User: The target is a DUF4286 family protein from Legionella.

Target sequence: MINQDNIIYEVNVCTHADIADEYYSWLREHTQQMLSFSGFKEVSILKEIKSDVKNLHYFTVHYYVESLHALEQYLSQHAEYMRAQALEKFSGQFTVSRRVFAVVYENRQ

Starting nanobody: DVQLVESGGGLVQPGGSLRLSCAASESIFKYSMVAWYRQGPGEQRELVAVISASSKPDYADSVKGRFTISRDNAKNMVYLLMSNLRPEDTAVYYCNRILFGPWGQGTQVTVSS

Co-folded model of the target and the binder:
């Protein structure tokens, strides 16, 4: 049985260095807006410590979502509009890929 | 699933040139950063060159000044022009969209006298 609770919605982003600072500032605001959607509980913004090419910056955003249903509601109702914000501001200077995970084990100390 | 096909590799003498091609079956490159990578024997795959959707290029230090990446969005093509090739450029070369998972077969470049 697939666990439909405790979901991580992962958004991976690569930006050119020219826009990385502006993108991060925008991302801080964008992720706060995302937390307003039902079932979105926490967000972590991760930056890759090392890059193969020094002018590329890699970010990963993990949204902790309470259920797959909540994520599906966001994807169907809001995702296109929210994704358009980045495209309008940064078109051509970033690439995004997205994955969805169910948390099957977690041990925090 | 969109397939990416690399071509244009071969055997070349030091100091020579080759142009690699990366073809996609659909217009997937128009909105993505696309990169060429290479993997030598027993080595990890490394990023060599990247081109933004707005055609702004960038390069790894090891190839800067010798390699040129370009794109033709109308043809769904990305190219890597390699000049002044050295034996250490010998590798299998791959193209892919940045952050995209599946890899093609690659194209072998061998630089040897």
């Amino acid at each position: 049985m697939i666990n439909q609770d405790n979901i991580i919605y992962e958004v991976n982003v690569c930006t050119h260095a020219d826009i990385a600072d502006e993108y991060y500032s925008w991302l801080r605001e964008h992720t706060q807006q995302m937390l307003s959607f039902s079932g979105f509980k926490e967000v972590s913004i991760l930056k890759e410590i090392k890059s193969d090419v020094k002018n590329l910056h890699y970010f990963t955003v993990h949204y902790y979502v309470e259920s797959l249903h909540a994520l599906e509601q966001y994807l169907s109702q809001h995702a296109e509009y929210m994704r358009a914000q980045a495209l309008e501001k940064f078109s051509g200077q970033f690439t995004v890929s997205r994955r969805v995970f169910a948390v099957v084990y977690e041990n925090r100390q | 699933d969109v397939q990416l096909v690399e071509s244009g590799g071969g055997l070349v003498q030091p100091g020579g040139s080759l142009r690699l091609s990366c073809a996609a079956s659909e217009s997937i490159f128009k909105y993505s950063m696309v990169a060429w990578y290479r993997q030598g024997p027993g080595e990890q795959r490394e990023l060599v060159a990247v081109i933004s959707a707005s055609s702004k290029p960038d390069y790894a230090d090891s190839v800067k000044g010798r390699f040129t990446i370009s794109r033709d969005n109308a043809k769904n093509m990305v190219y890597l022009l390699m000049s002044n090739l050295r034996p250490e450029d010998t590798a299998v070369y791959y193209c892919n969209r940045i952050l995209f998972g599946p890899w093609g077969q690659g194209t072998q470049v061998t630089v040897s006298s």

Which site on the target is involved?

Expert: The site includes strand residues, among them Cys14, His16, Leu56, Tyr58 and Thr95, and loops around Lys54 and Gly92. Numbering is sequential along each chain, with no antibody scheme. Every structure and outcome here is computed, not measured.

User: The starting nanobody is our reference, meaning the best design so far. What does the step p.Asp58Gly + p.Ile98Val do?

Expert: Predicted binding is reduced, so neither mutation is kept. They sit in the binding loops CDR2 and CDR3, respectively. Neither design has a reliable placement on the target, so contacts cannot explain the difference.

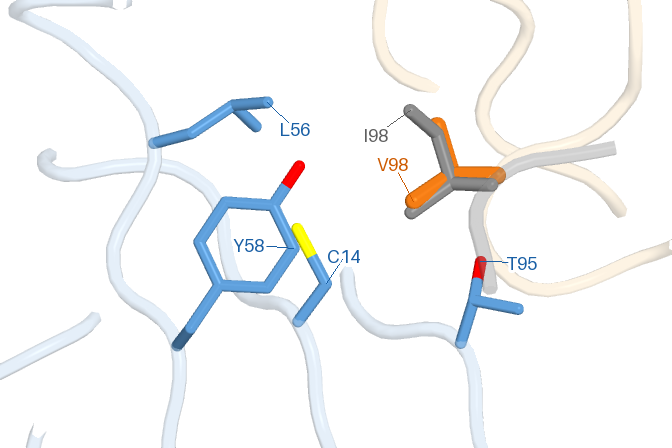
The p.Ile98Val site, with the old side chain gray, the new one orange, and target Cys14, Leu56, Tyr58 and Thr95 blue. Dashes in these pictures mark polar contacts in a single prediction; the discussion ignores those that don't recur across predictions.

User: What about p.Asp58Ala + p.Leu99Trp?

Expert: This pair is predicted to bind far more tightly and becomes the reference. A defined pose appears, with Ala58 against target Asn55 and Leu56. Trp99, in CDR3, lies across target Asn12 to Cys14, Tyr58 and Thr95 to Ser97. Its broad ring plausibly suits these strands, though the mutations' effects cannot be separated.

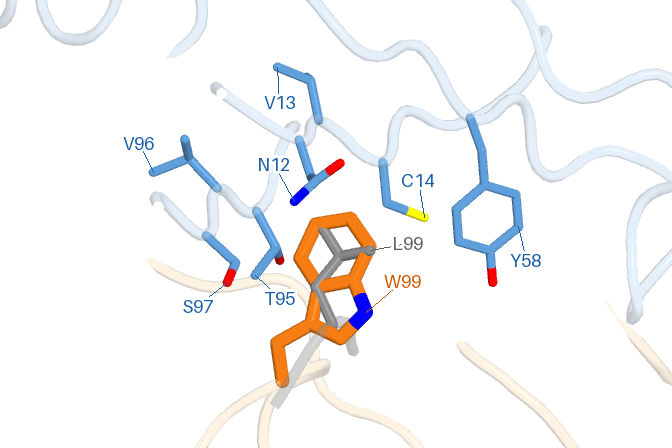
The p.Leu99Trp site with target Asn12 to Cys14, Tyr58 and Thr95 to Ser97.

User: And p.Trp99Arg?

Expert: The modelled interaction gets much weaker, so tryptophan stays. Arginine still meets target Tyr58 and forms a salt bridge with Glu48, but gives up the other strand contacts. Elsewhere, contacts shift, and binder Ala53 leaves target Gly92. A charge pair apparently cannot replace the ring's packing.

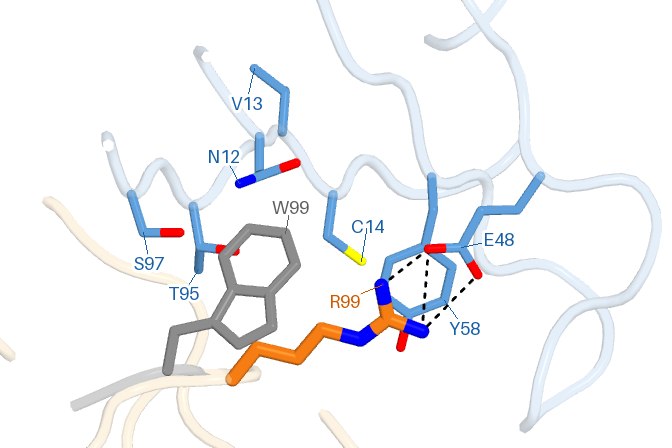
The p.Trp99Arg site with target Cys14, Glu48, Tyr58 and Thr95.

User: How does p.Met33Val fare?

Expert: It underperforms badly in silico and is dropped. Met33, in CDR1, rests against target Gln93 and Phe94, whereas the variant has no dependable pose. Short, branched valine probably lacks the reach of flexible methionine.

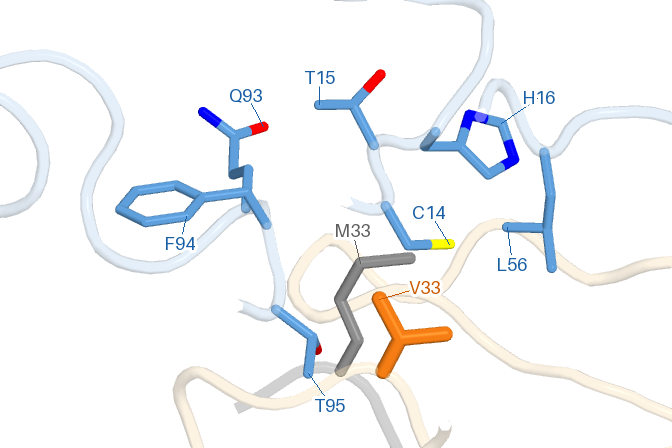
The p.Met33Val site with target Cys14, Gln93 and Phe94.

User: What happens with p.Tyr31His + p.Ile98Val?

Expert: Predicted binding is sharply reduced, and the reference stands. Tyr31, in CDR1, only grazes target Ser91 and Gly92, while binder Ile98 sits against target Thr95. The variant cannot be placed reliably, and either mutation could be responsible.

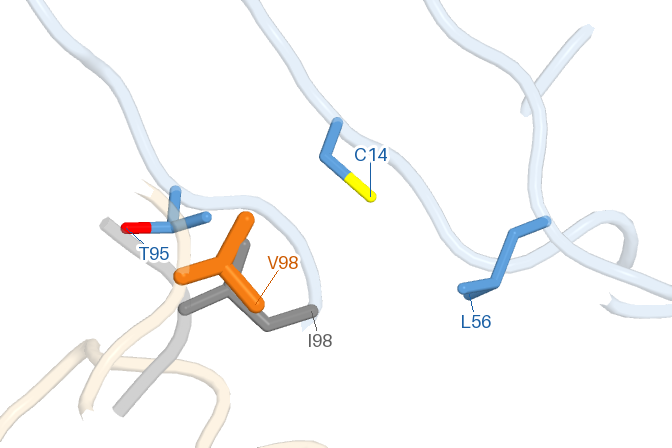
The p.Ile98Val site with target Cys14, Leu56 and Thr95.

User: And p.Tyr31Glu + p.Ile98Val?

Expert: This step is also predicted to be very harmful and is discarded, again without a clear pose. Both pairs remove a methyl group from the side chain touching target Thr95. That casts suspicion on valine, but binder position 31 changes each time too.

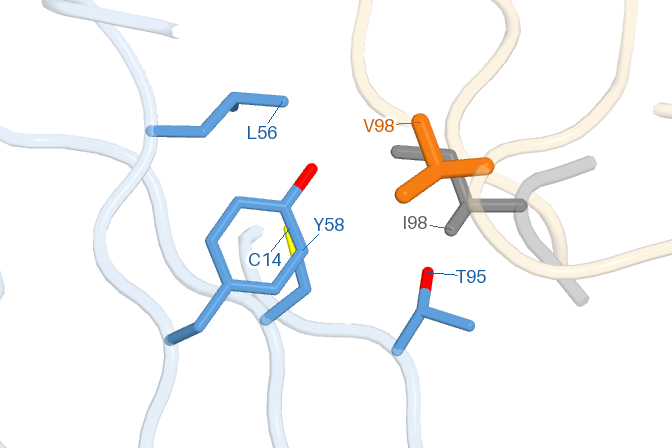
The p.Ile98Val site with target Cys14, Leu56, Tyr58 and Thr95.

User: What does p.Pro57Thr + p.Tyr59Ile do?

Expert: Predicted binding is improved, and both CDR2 mutations join the reference. Thr57 keeps proline's backbone hydrogen bond to target His16, and Ile59, like tyrosine, only brushes target Val53 and Lys54. These contacts do not explain the gain, although replacing proline might relax the backbone.

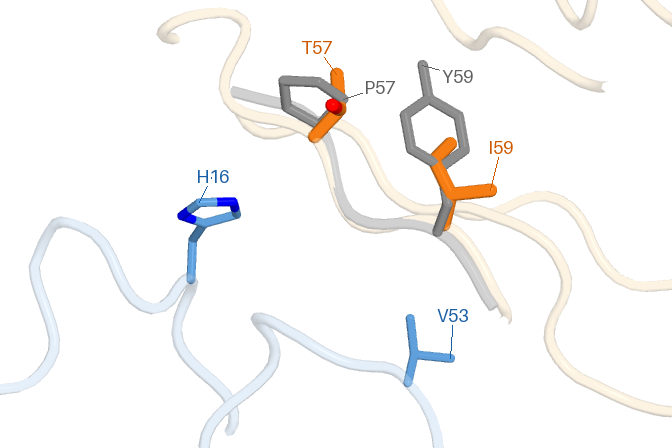
The p.Pro57Thr + p.Tyr59Ile sites with target His16 and Val53.

User: How about p.Tyr31His + p.Met33Val?

Expert: It is predicted to bind far more weakly and is set aside. In the reference, Tyr31 now shares a backbone hydrogen bond with target Gly92, and Met33 meets target Cys14, Gln93 and Phe94. The variant's placement is uncertain. Valine is the likelier cause, given its earlier effect alone.

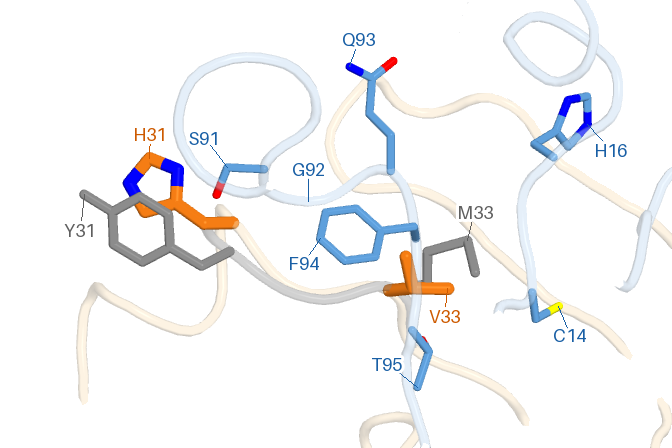
The p.Tyr31His + p.Met33Val variant laid onto the earlier design's pose, with target Cys14 and Ser91 to Thr95.

User: And p.Ile59Leu?

Expert: Predicted binding is essentially unchanged, so Ile59 stays. Both isomers only skim target Val53 and Lys54, which may be why their branching matters little.

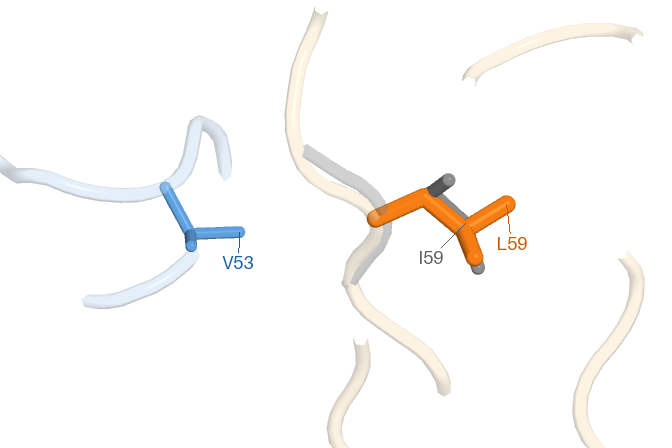
The p.Ile59Leu site with target Val53.

User: What comes of p.Ala53Val + p.Ile98Leu?

Expert: The modelled interaction weakens greatly, and neither is kept. Ala53, in CDR2, nestles against target Gly92 with a hydrogen bond between their backbones, while Ile98 touches target Thr95. The variant has no convincing pose. Valine may crowd the loop, or leucine may fit the strand poorly.

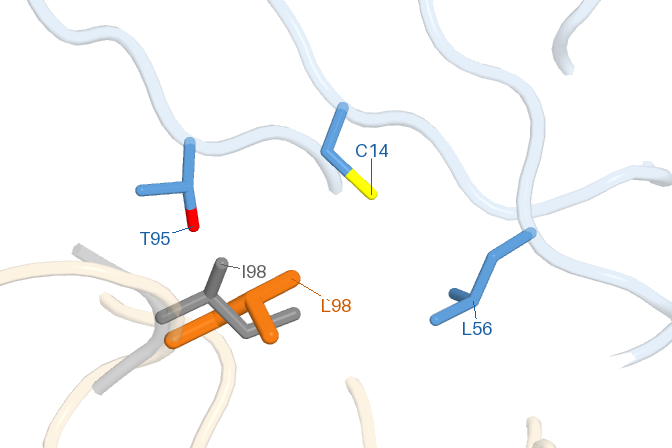
The p.Ile98Leu site with target Cys14, Leu56 and Thr95.

User: What about p.Val50Tyr?

Expert: It is predicted to be very harmful, so valine remains. Val50, in CDR2, makes a hydrophobic contact with target Leu56, and with tyrosine no reliable pose emerges. The much larger ring probably lacks room.

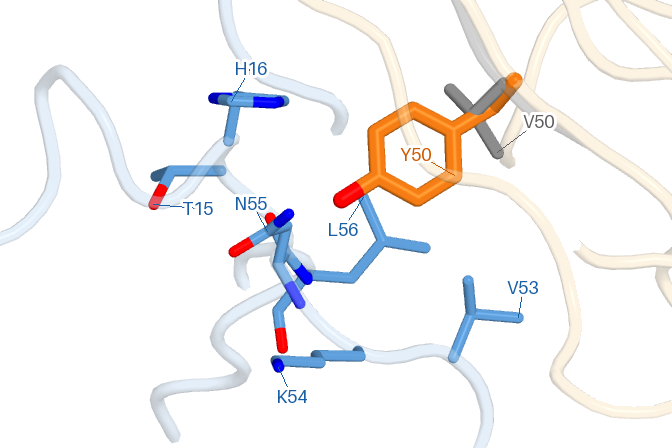
The p.Val50Tyr variant laid onto the earlier design's pose, with target His16 and Val53 to Leu56.

User: And p.Val50Ile + p.Ala53Ser?

Expert: This pair heavily underperforms the reference in silico and is dropped. The original residues lie against target Leu56 and Gly92, respectively, while the variant's position is unresolved. Each mutation adds little bulk, suggesting that at least one spot is tight, though serine's polarity could also matter.

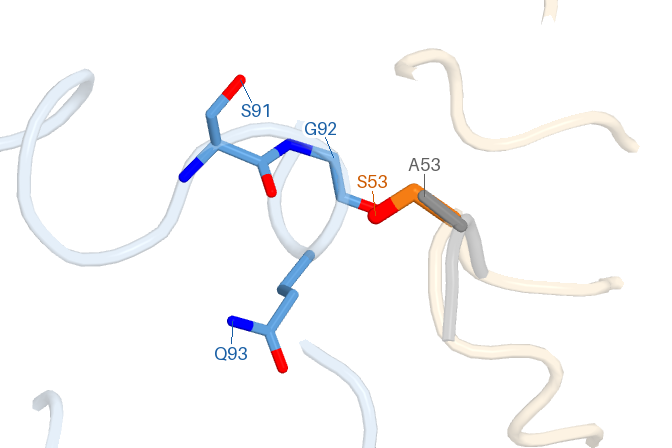
The p.Ala53Ser site, with the variant laid onto the earlier design's pose, beside target Ser91, Gly92 and Gln93.

User: How does p.Ser54Lys do?

Expert: The modelled interaction gets stronger, making this the reference. Serine at this CDR2 position hardly reaches target Gln93, whereas lysine lies against it. No salt bridge appears, so the benefit may come from length more than charge.

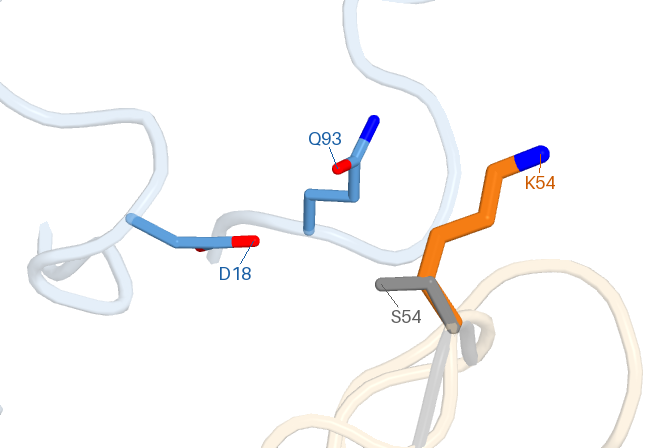
The p.Ser54Lys site with target Asp18 and Gln93.

User: What about p.Met33Ile + p.Trp99Arg?

Expert: Predicted binding is greatly reduced, and the reference holds. Met33 contacts target Cys14, Thr15, Gln93 and Phe94, and binder Trp99 spans the strands, but the variant has no trustworthy pose. Arginine alone is already costly in the predictions, so isoleucine's effect is unknown.

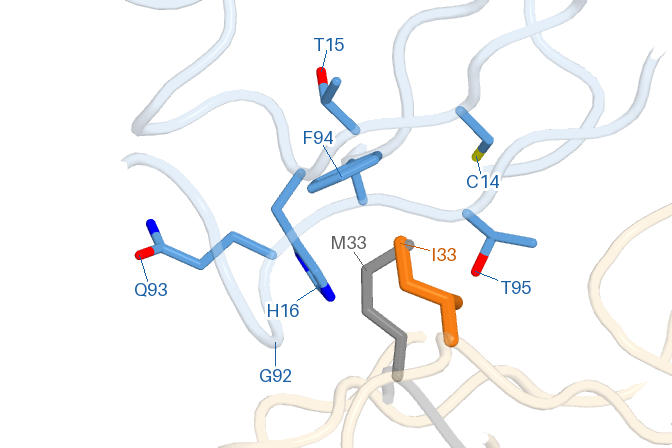
The p.Met33Ile site with target Cys14, Thr15, Gln93 and Phe94.

User: And p.Ser52Thr?

Expert: This mutation is predicted to be helpful and is carried forward. Ser52, in CDR2, only grazes target Gly92, while threonine rests against target His16. Its extra methyl group plausibly fills a small gap beside the ring.

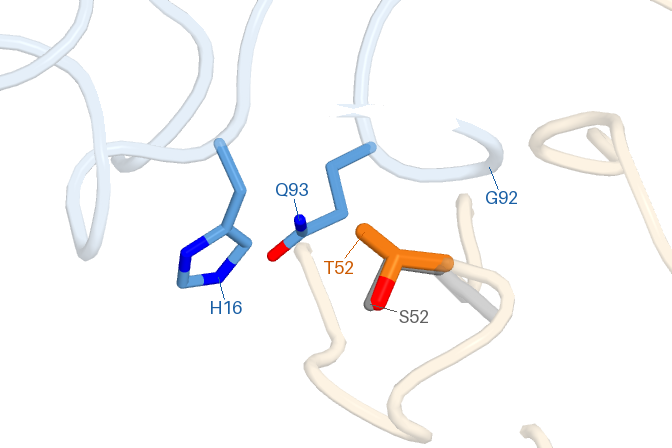
The p.Ser52Thr site with target His16, Gly92 and Gln93.

User: What does p.Ser32Gln + p.Ala58Tyr do?

Expert: The variant is predicted to bind much more weakly and is discarded. Ser32, in CDR1, lightly touches target Gly92, and Ala58 fits against target Asn55 and Leu56. With both enlarged, the pose is uncertain. Crowding is plausible at either position.

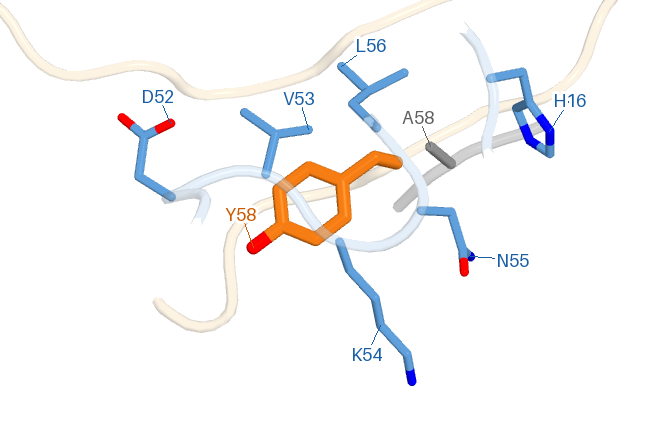
The p.Ala58Tyr site with target His16 and Asp52 to Leu56.

User: How about p.Tyr31His alone?

Expert: It is predicted to be harmless but brings no clear gain, so Tyr31 stays. The backbone hydrogen bond to target Gly92 gives way to faint contact with Ser91 and Gly92. This tolerance points toward p.Ile98Val and p.Met33Val as the trouble in the earlier histidine pairs, although the reference has since changed.

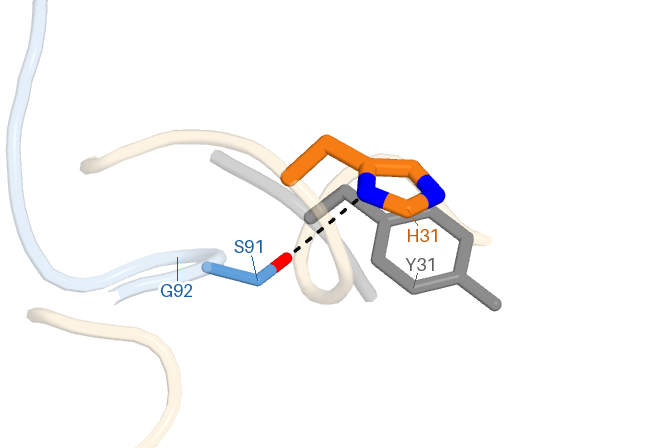
The p.Tyr31His site with target Ser91 and Gly92.

User: And p.Trp99Lys?

Expert: The modelled interaction gets far weaker, and tryptophan is retained. Like arginine, lysine pairs with target Glu48 and touches Tyr58 but loses the remaining strand contacts. New contacts from binder Leu47 to target Asp52 and binder Ile98 to target Cys14 apparently do not compensate.

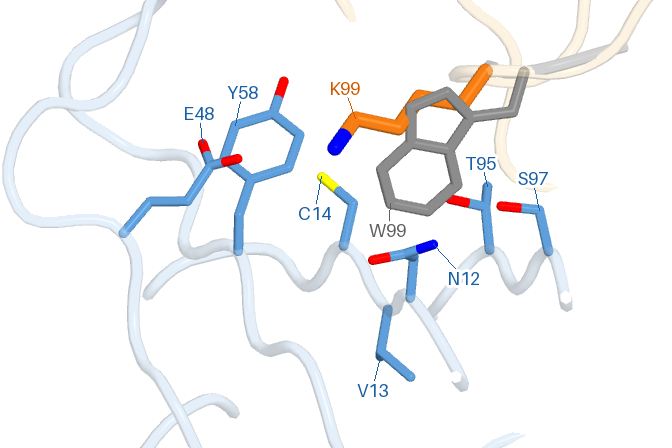
The p.Trp99Lys site with target Cys14, Glu48, Tyr58 and Thr95.

User: Which design is best overall?

Expert: The current reference, carrying p.Ser52Thr + p.Ser54Lys + p.Pro57Thr + p.Asp58Ala + p.Tyr59Ile + p.Leu99Trp. It has a confidently modelled interface and is predicted to bind far more tightly than the start.

Its sequence: DVQLVESGGGLVQPGGSLRLSCAASESIFKYSMVAWYRQGPGEQRELVAVITAKSKTAIADSVKGRFTISRDNAKNMVYLLMSNLRPEDTAVYYCNRIWFGPWGQGTQVTVSS

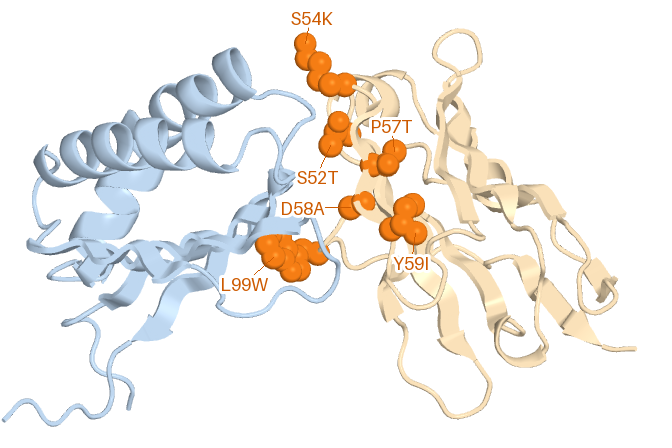
The whole final complex, with the target pale blue, the binder pale orange and side chains that differ from the start as orange spheres.

User: What does this target want from a binder?

Expert: The predictions favor a broad aromatic side chain, tryptophan, at binder position 99 across the target's strands, and long, flexible methionine at 33 against target Cys14, Gln93 and Phe94. Ile98 against target Thr95 seems worth keeping, though it is never changed alone.

In CDR2, they favor compact Val50 against target Leu56, Thr52 against target His16 and long Lys54 against target Gln93. Alanines at 53 and 58, and Thr57 with Ile59, are supported only by paired mutations. Backbone hydrogen bonds to target Gly92 and His16 complete the modelled interface, along with framework Leu47 against target Val53 and a salt bridge from framework Asp61 to target Lys54.

Binder position 31 tolerates histidine, and 59 tolerates leucine. The predictions disfavor arginine or lysine at 99, valine at 33, tyrosine at 50 and, less certainly, added bulk at 53 or 58.